Mutating a nanobody against a DUF427 domain

The surface this nanobody covers is a short helix with the loops and strand segments around it, on a DUF427 domain-containing protein from Paracoccaceae. Alanines, prolines and exposed backbone make up much of the patch, with an arginine on the helix and a group of acidic residues to one side. Both the structures and the binding verdicts here come from computation, and none has been measured.

Target sequence: MASDIRIRKVPGRWVVRSDGAVLAETADALELEEDTLAPIILFPREDVAMAFLDAEGREDRALGTTQHFALVDASTTTPAVAWSVETPHADAARLAGHIAFDMRKVTVERL

Starting nanobody: EVQLVESGGGLVQAGGSLRLSCVASGILVADYDFAWYRQPPGNERDWVATIQGKRIYYADSVKGRFTVSRDNAKNTLYLQMNSLEPEDTATYYCWDIDHKIWGQGTLVTVSS

Residues are numbered sequentially along each chain, without an antibody numbering scheme. In the starting model, the binder's framework residues Tyr37, Trp47 and Trp102, together with CDR3 Trp95, cover much of the target stretch from Glu86 to Ala96. Binder Asp33 and Asp98 pair with target Arg94, while binder Arg55 reaches the acidic group of Asp28, Glu46 and Asp47. Each variant is made from the current lead, initially this design, and compared with it.

1. Y57L, in CDR2, is predicted to improve binding. The binder's tyrosine lies against target Ala96, Gly97 and His98, and leucine keeps only Ala96 and Gly97. Elsewhere, binder Thr50 stops touching target Ala96, Arg55 loses its salt bridge to target Asp47, and Asp60 is no longer close to the like charge of target Glu86. Relief of that repulsion could help, but with contacts mostly disappearing, the gain has no clear explanation. This variant becomes the current lead.

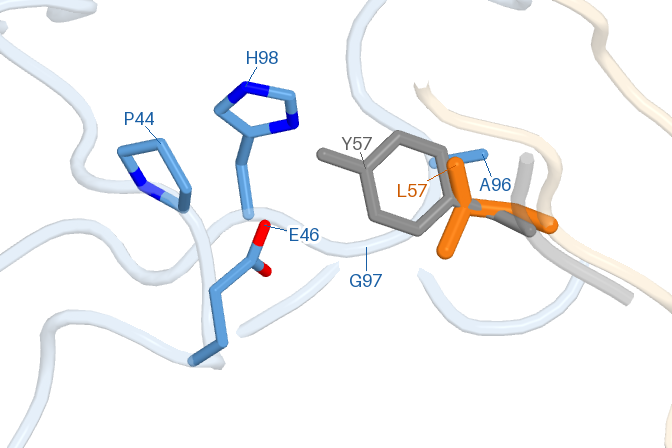
Y57L beside target Ala96, Gly97 and His98, with the old side chain in gray, the new one in orange and target residues in blue. These views use one predicted model apiece and draw its polar contacts as dashes; a bond that most other predictions lack is treated as absent in the text.

2. With Q52N, also in CDR2, the modelled interaction gets stronger. Glutamine rests against target Arg94, whereas asparagine, one methylene shorter, hydrogen-bonds to target Lys9. The shorter side chain seems to put its amide in a good place to meet the lysine's amino group, tying CDR2 to another strand of the target. Asn52 is carried forward alongside Leu57.

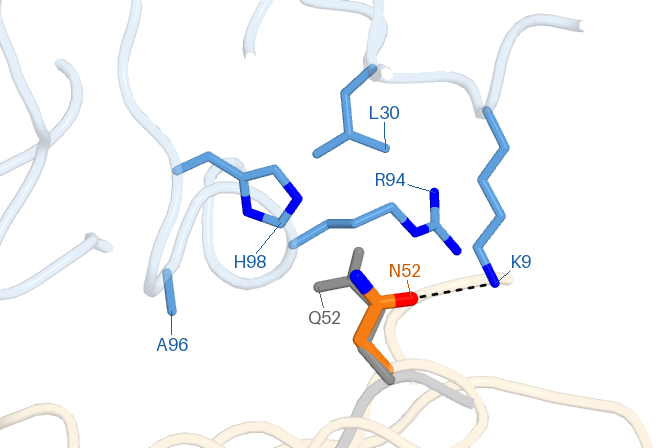
Q52N with target Lys9, Arg94 and His98 nearby.

3. K100R, in CDR3, is expected to give a much weaker binder. In the current lead, the lysine only grazes target Ile5 and Asp91. Arginine forms a salt bridge with Asp91 and a hydrogen bond to the Ile5 backbone, as its guanidinium group is well equipped to do. Those contacts look favorable and do not account for the loss, so the variant is a useful warning against judging a mutation by its new bonds alone. Lys100 stays.

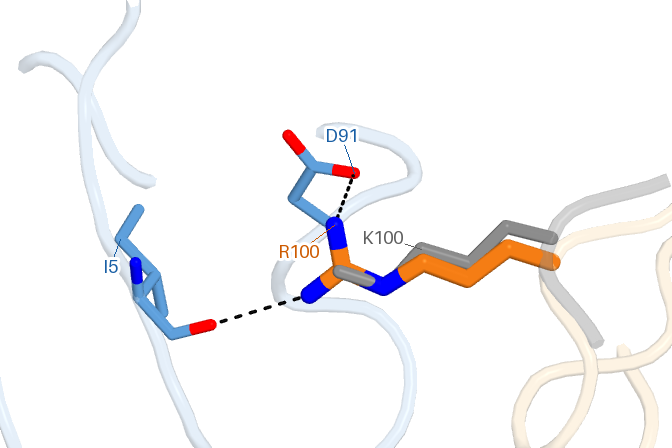
K100R next to target Ile5 and Asp91.

4. D98R, in CDR3, is predicted to be severely damaging. The binder's aspartate forms a salt bridge with target Arg94. The arginine replacing it finds no stable partner, and the nanobody docks in a different pose. Reversing the charge would turn an attraction into a repulsion in the original pose, which plausibly explains the move. The current lead keeps Asp98.

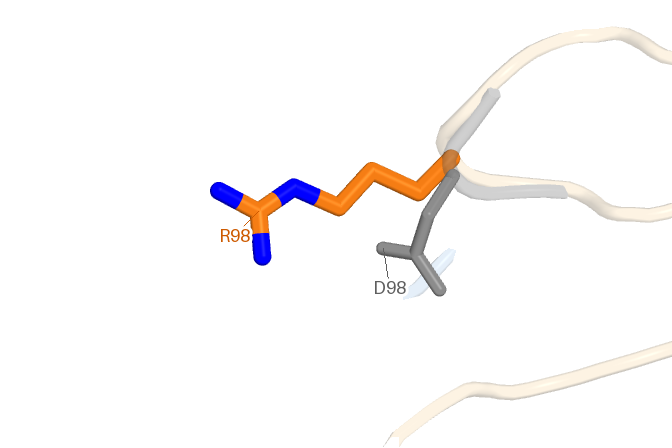
D98R with the old binder laid onto the new pose, where no target residue is close enough to be drawn.

5. L57Y in CDR2 and I97V in CDR3 together make the modelled interaction much stronger. Leu57 touches only target Ala96 and Gly97. The restored tyrosine adds His98 and Glu46, and it hydrogen-bonds to Glu46, which it does not do in the starting model. At binder position 97, isoleucine contacts target Ala93 and Arg94, while the smaller valine contacts just Arg94. Either the new polar link or an easier fit against the helix could contribute, and this variant cannot separate them. Both mutations enter the current lead, which now has Asn52, Tyr57 and Val97.

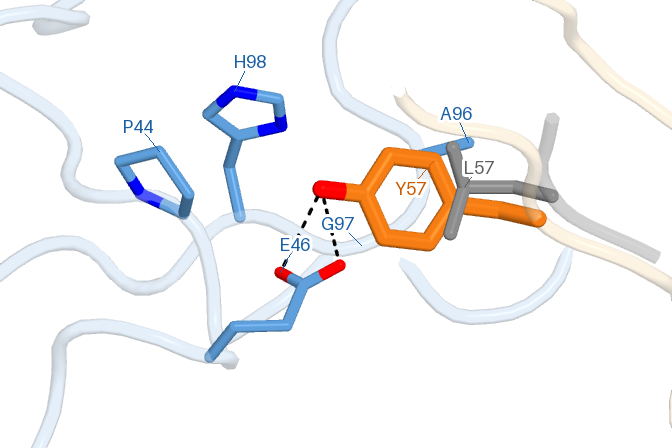
L57Y, one of the two mutations in this variant, beside target Glu46, Ala96, Gly97 and His98.

6. Y57N is predicted to be tolerated, with little change in binding. Asparagine gives up the tyrosine's contacts with target Glu46 and His98, stays against Ala96 and Gly97, and hydrogen-bonds to the Ala96 backbone. Binder Arg55 also settles against Glu46. These new contacts may compensate, or the ring and its hydrogen bond may simply contribute little. With no gain, the current lead retains Tyr57.

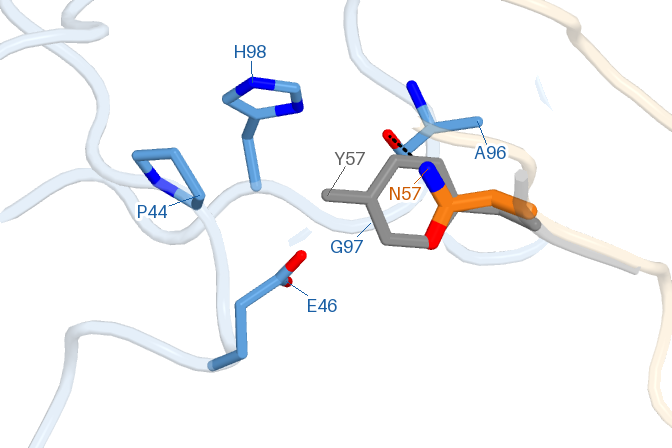
Y57N among target Glu46, Ala96, Gly97 and His98.

7. T50S, in CDR2, is predicted to impair binding sharply. Threonine hydrogen-bonds to the backbone of target Ala93, but serine only brushes Ala93 and Ala96. The neighbors rearrange too: binder Asn52 trades target Lys9 for the Arg94 backbone, and Arg55 comes to rest on target Glu46. Serine still has a hydroxyl, so the likely difference is threonine's methyl group, which may hold that hydroxyl in position and steady this part of CDR2. Thr50 is kept.

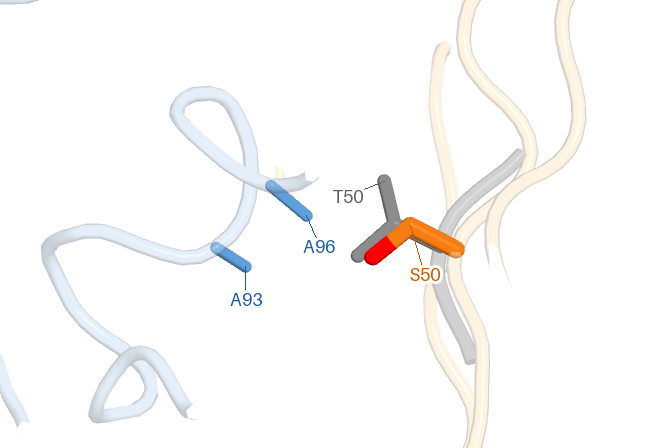
T50S facing target Ala93 and Ala96.

8. V97L is expected to make a weaker binder. Valine touches target Arg94, and leucine touches both Arg94 and Ala93, as isoleucine does in the earlier designs. The extra contact brings no benefit. A reasonable inference is that room against the helix is limited, so a compact side chain branched close to the backbone fits more comfortably than a longer one. Val97 remains.

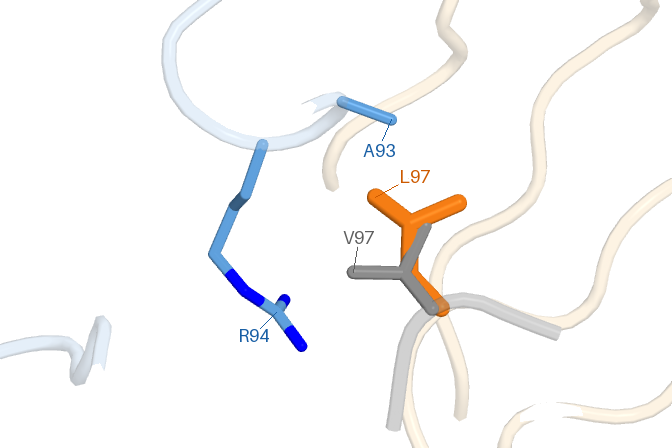
V97L against target Ala93 and Arg94.

9. D98P is predicted to be highly damaging. The salt bridge from binder Asp98 to target Arg94 cannot form with proline, and the model finds no reliable pose from which to read new contacts. Proline removes the charge and also restricts the CDR3 backbone, and either effect could be responsible. The mutation is dropped.

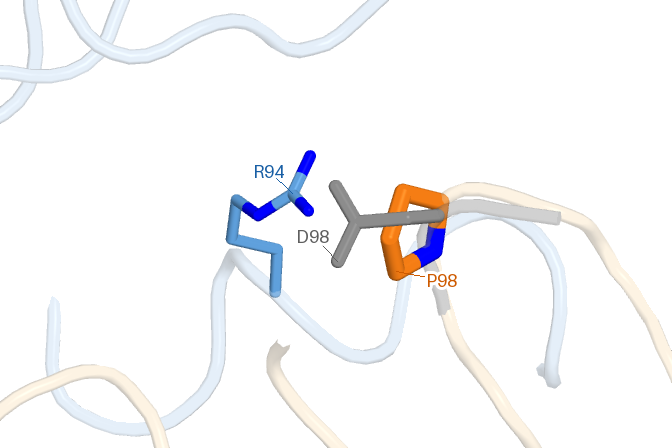
D98P near target Arg94, with the variant laid onto the earlier design's pose.

10. With D98E, the modelled interaction gets weaker. Glutamate preserves the aspartate's salt bridge to target Arg94, and the loss is milder than with arginine or proline. Negative charge therefore seems to be only part of the requirement. The extra methylene may place the carboxylate less well, or add flexibility that has to be given up on binding. Aspartate stays in the current lead.

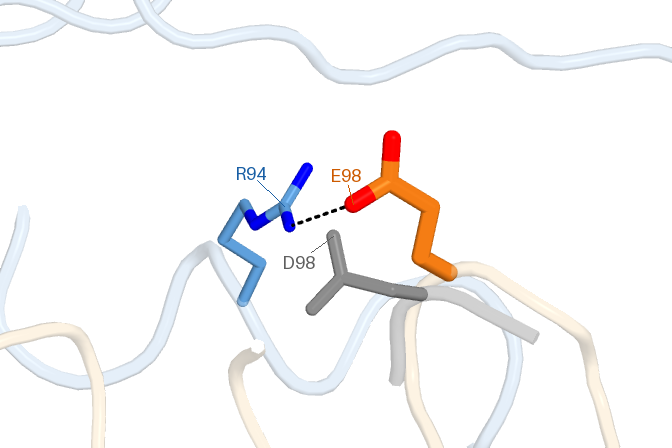
D98E beside target Arg94.

11. Y57H leaves predicted binding about where it is. Like tyrosine, histidine hydrogen-bonds to target Glu46 and lies against Glu46, Ala96 and Gly97. It loses His98 but gains a hydrogen bond to the Ala96 backbone. A smaller polar ring can evidently stand in here, in line with the tolerance for asparagine. Tyr57 is retained.

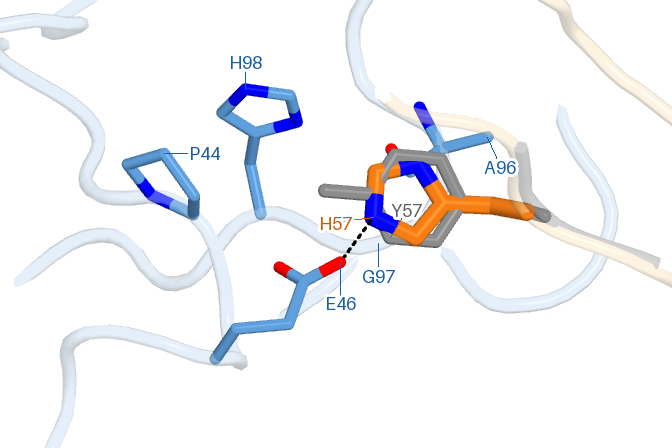
Y57H with target Glu46, Ala96, Gly97 and His98 around it.

12. W95L, at the start of CDR3, is predicted to be tolerated, neither helping nor hurting appreciably. Tryptophan covers target Ala90 and hydrogen-bonds to its backbone. Leucine has no side-chain donor and keeps only the nonpolar contact. This suggests that hydrophobic cover for the alanine is enough and that the indole's hydrogen bond is dispensable. The current lead continues with Trp95.

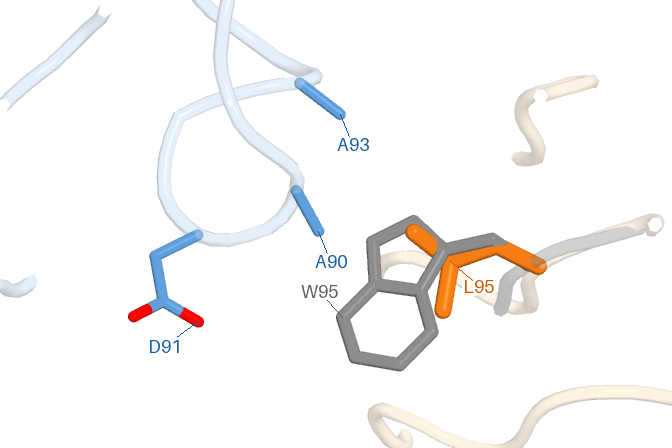
W95L near target Ala90, Asp91 and Ala93.

13. D98W is expected to yield a far weaker binder. The aspartate's salt bridge with target Arg94 is lost, and the complex can no longer be placed with confidence. Tryptophan can stack against arginine in other settings, but nothing here indicates that a large neutral ring can replace the small carboxylate. Asp98 is kept.

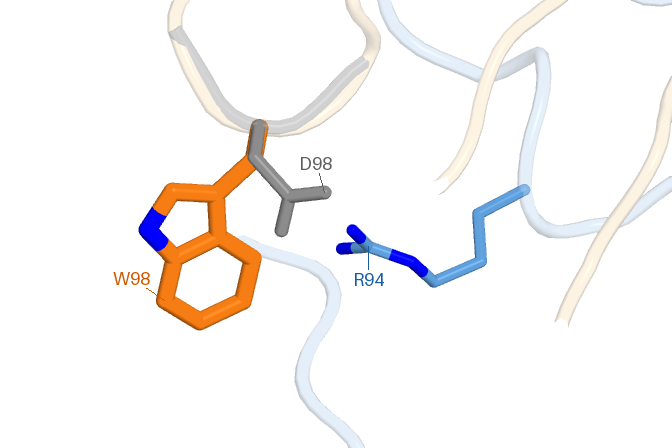
D98W near target Arg94, shown by laying the variant onto the earlier design's pose.

14. R55L, in CDR2, makes the modelled interaction much weaker. Arginine forms salt bridges with target Asp28, Glu46 and Asp47 and rests on Pro44. With leucine the pose shifts, and the side chain ends up against target Asp47, Val48 and Ala49. A hydrocarbon cannot balance a cluster of carboxylates, so the mutation probably removes an electrostatic anchor that helps orient the nanobody. Arg55 stays.

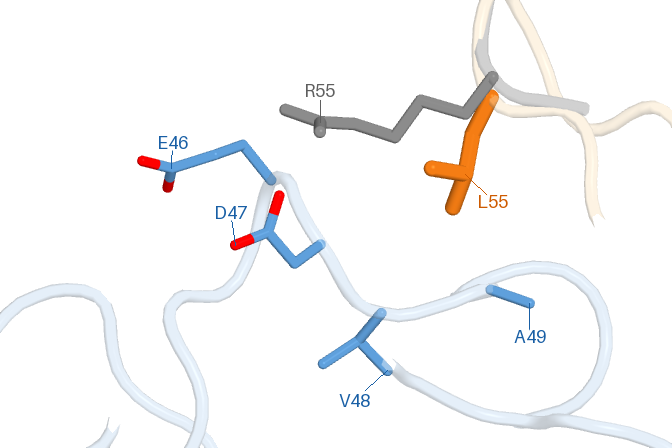
R55L beside target Glu46, Asp47, Val48 and Ala49, with the old binder laid onto the new pose.

15. N52Q, a return to the starting residue, is predicted to impair binding. Asparagine hydrogen-bonds to target Lys9. Glutamine merely touches that lysine, leaning on Arg94 and hydrogen-bonding to its backbone instead. The result agrees with variant 2, so the preference for the shorter amide holds in both backgrounds, plausibly because of its bond to Lys9. The current lead keeps Asn52.

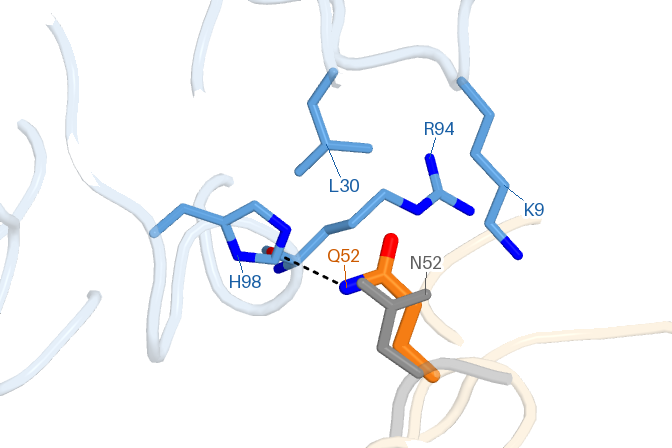
N52Q with target Lys9, Arg94 and His98 in view.

16. V97F is predicted to do heavy damage to binding. Valine sits against target Arg94, but with phenylalanine no dependable pose emerges, so its contacts are unknown. Taken with the leucine result, this fits a tight space beside the helix where increasing bulk is increasingly costly. Valine is retained.

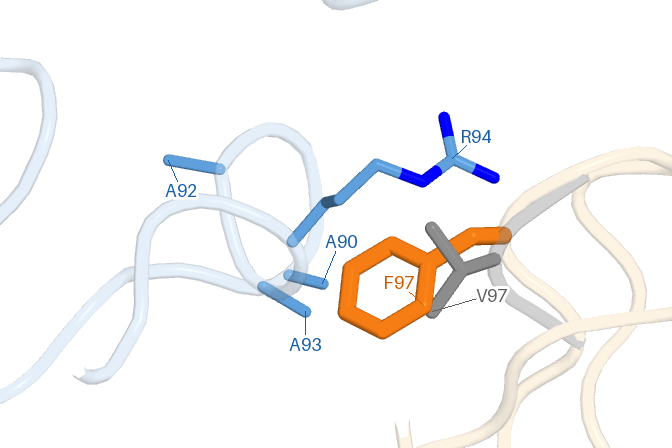
V97F near target Ala90, Ala93 and Arg94, with the variant laid onto the earlier design's pose.

17. Combining V97I and D98I is expected to produce a much weaker binder. In the current lead both CDR3 residues engage target Arg94, valine by nonpolar contact and aspartate by a salt bridge. The variant binds in another pose, with Ile97 on target Ala51 and Phe52 and Ile98 on Ala51. Losing the carboxylate is a plausible cause given the other results at position 98, although the effects of the paired mutations cannot be separated. Neither is carried forward.

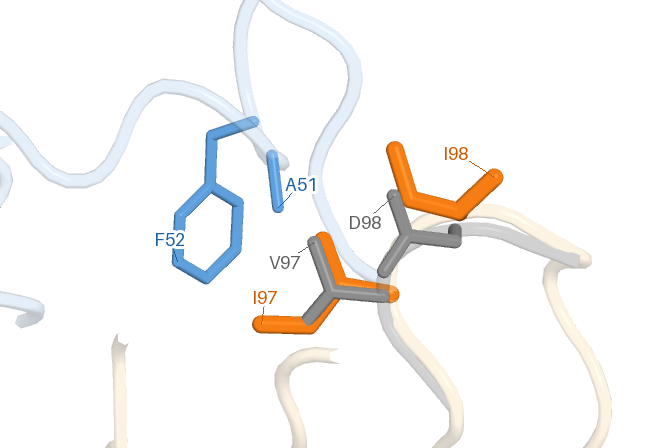
V97I and D98I beside target Ala51 and Phe52, with the old binder laid onto the new pose.

18. G53L and Y57L, both in CDR2, are together predicted to impair binding severely. Position 53 only skims target Lys9, whether it holds glycine or leucine. Leu57 keeps target Ala96 and Gly97 but loses the tyrosine's contacts with Glu46 and His98. Nearby, binder Asn52 loses its hydrogen bond to Lys9, Lys54 gains a salt bridge and close contact with target Asp28, and Arg55 moves against Glu46. Replacing glycine may reshape the loop, and Leu57 is favorable in variant 1, but that is a different background and neither mutation can be blamed alone. Both are discarded.

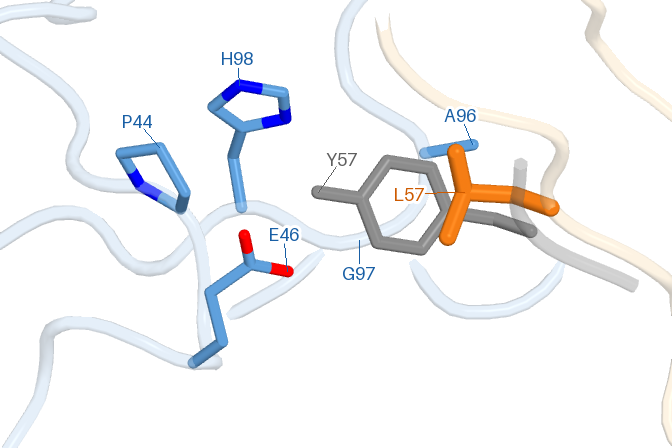
Y57L, one of this variant's two mutations, beside target Glu46, Ala96, Gly97 and His98.

19. Y57P makes essentially no difference to the modelled interaction. Proline retains the contacts with target Ala96 and Gly97, while the tyrosine's hydrogen bond to Glu46 and its packing on Glu46 and His98 disappear. Proline offers no replacement hydrogen bond, which strengthens the inference that this position needs neither an aromatic ring nor a link to Glu46. The current lead is unchanged.

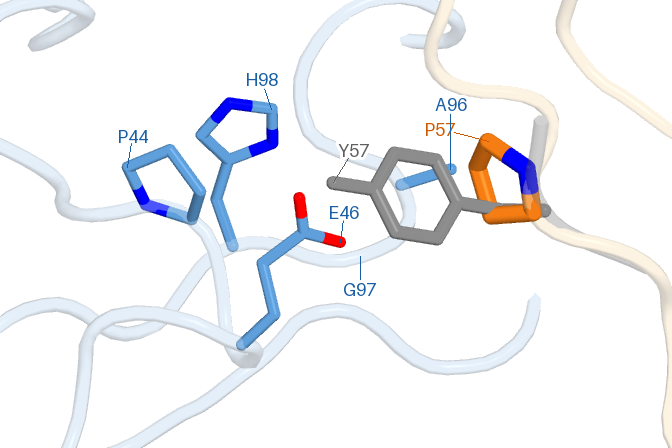
Y57P alongside target Glu46, Ala96, Gly97 and His98.

The best design overall is variant 5. Because position 57 returns to tyrosine, it differs from the start only by Q52N and I97V. It is predicted to bind much more strongly than the starting nanobody, and its interface is modelled with confidence.

Final nanobody: EVQLVESGGGLVQAGGSLRLSCVASGILVADYDFAWYRQPPGNERDWVATINGKRIYYADSVKGRFTVSRDNAKNTLYLQMNSLEPEDTATYYCWDVDHKIWGQGTLVTVSS

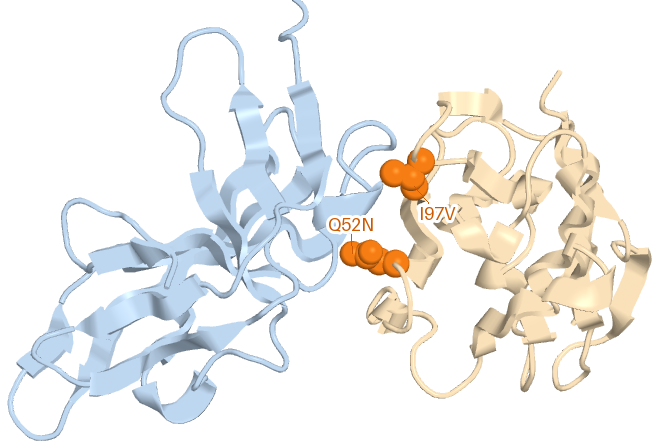
The whole final complex, with the target in pale blue, the binder in pale orange and the side chains changed by Q52N and I97V as orange spheres.

The predictions favor a binder that matches the charges on either side of this patch and fits compactly against the helix. Target Arg94 is best served by aspartate at binder position 98, with valine beside it at 97, and the acidic group of Asp28, Glu46 and Asp47 calls for the positive charge of binder Arg55. In CDR2, threonine is preferred at 50 for the target's Ala93 backbone, and asparagine at 52 for target Lys9. Binder Asp33 pairs with Lys9 and Arg94 in the final model, and Tyr37, Trp47 and Trp102 cover the target around Pro88 and Ala90, though none of these binder residues is tested by mutation.

There is predicted freedom at binder position 57, where tyrosine, asparagine, histidine and proline perform alike, and at 95, where leucine can replace tryptophan. The changes the predictions disfavor are removing or lengthening the acid at 98, adding bulk at 97, swapping Arg55 for leucine, trimming Thr50 to serine, lengthening Asn52, putting arginine at 100, and placing leucines at both 53 and 57.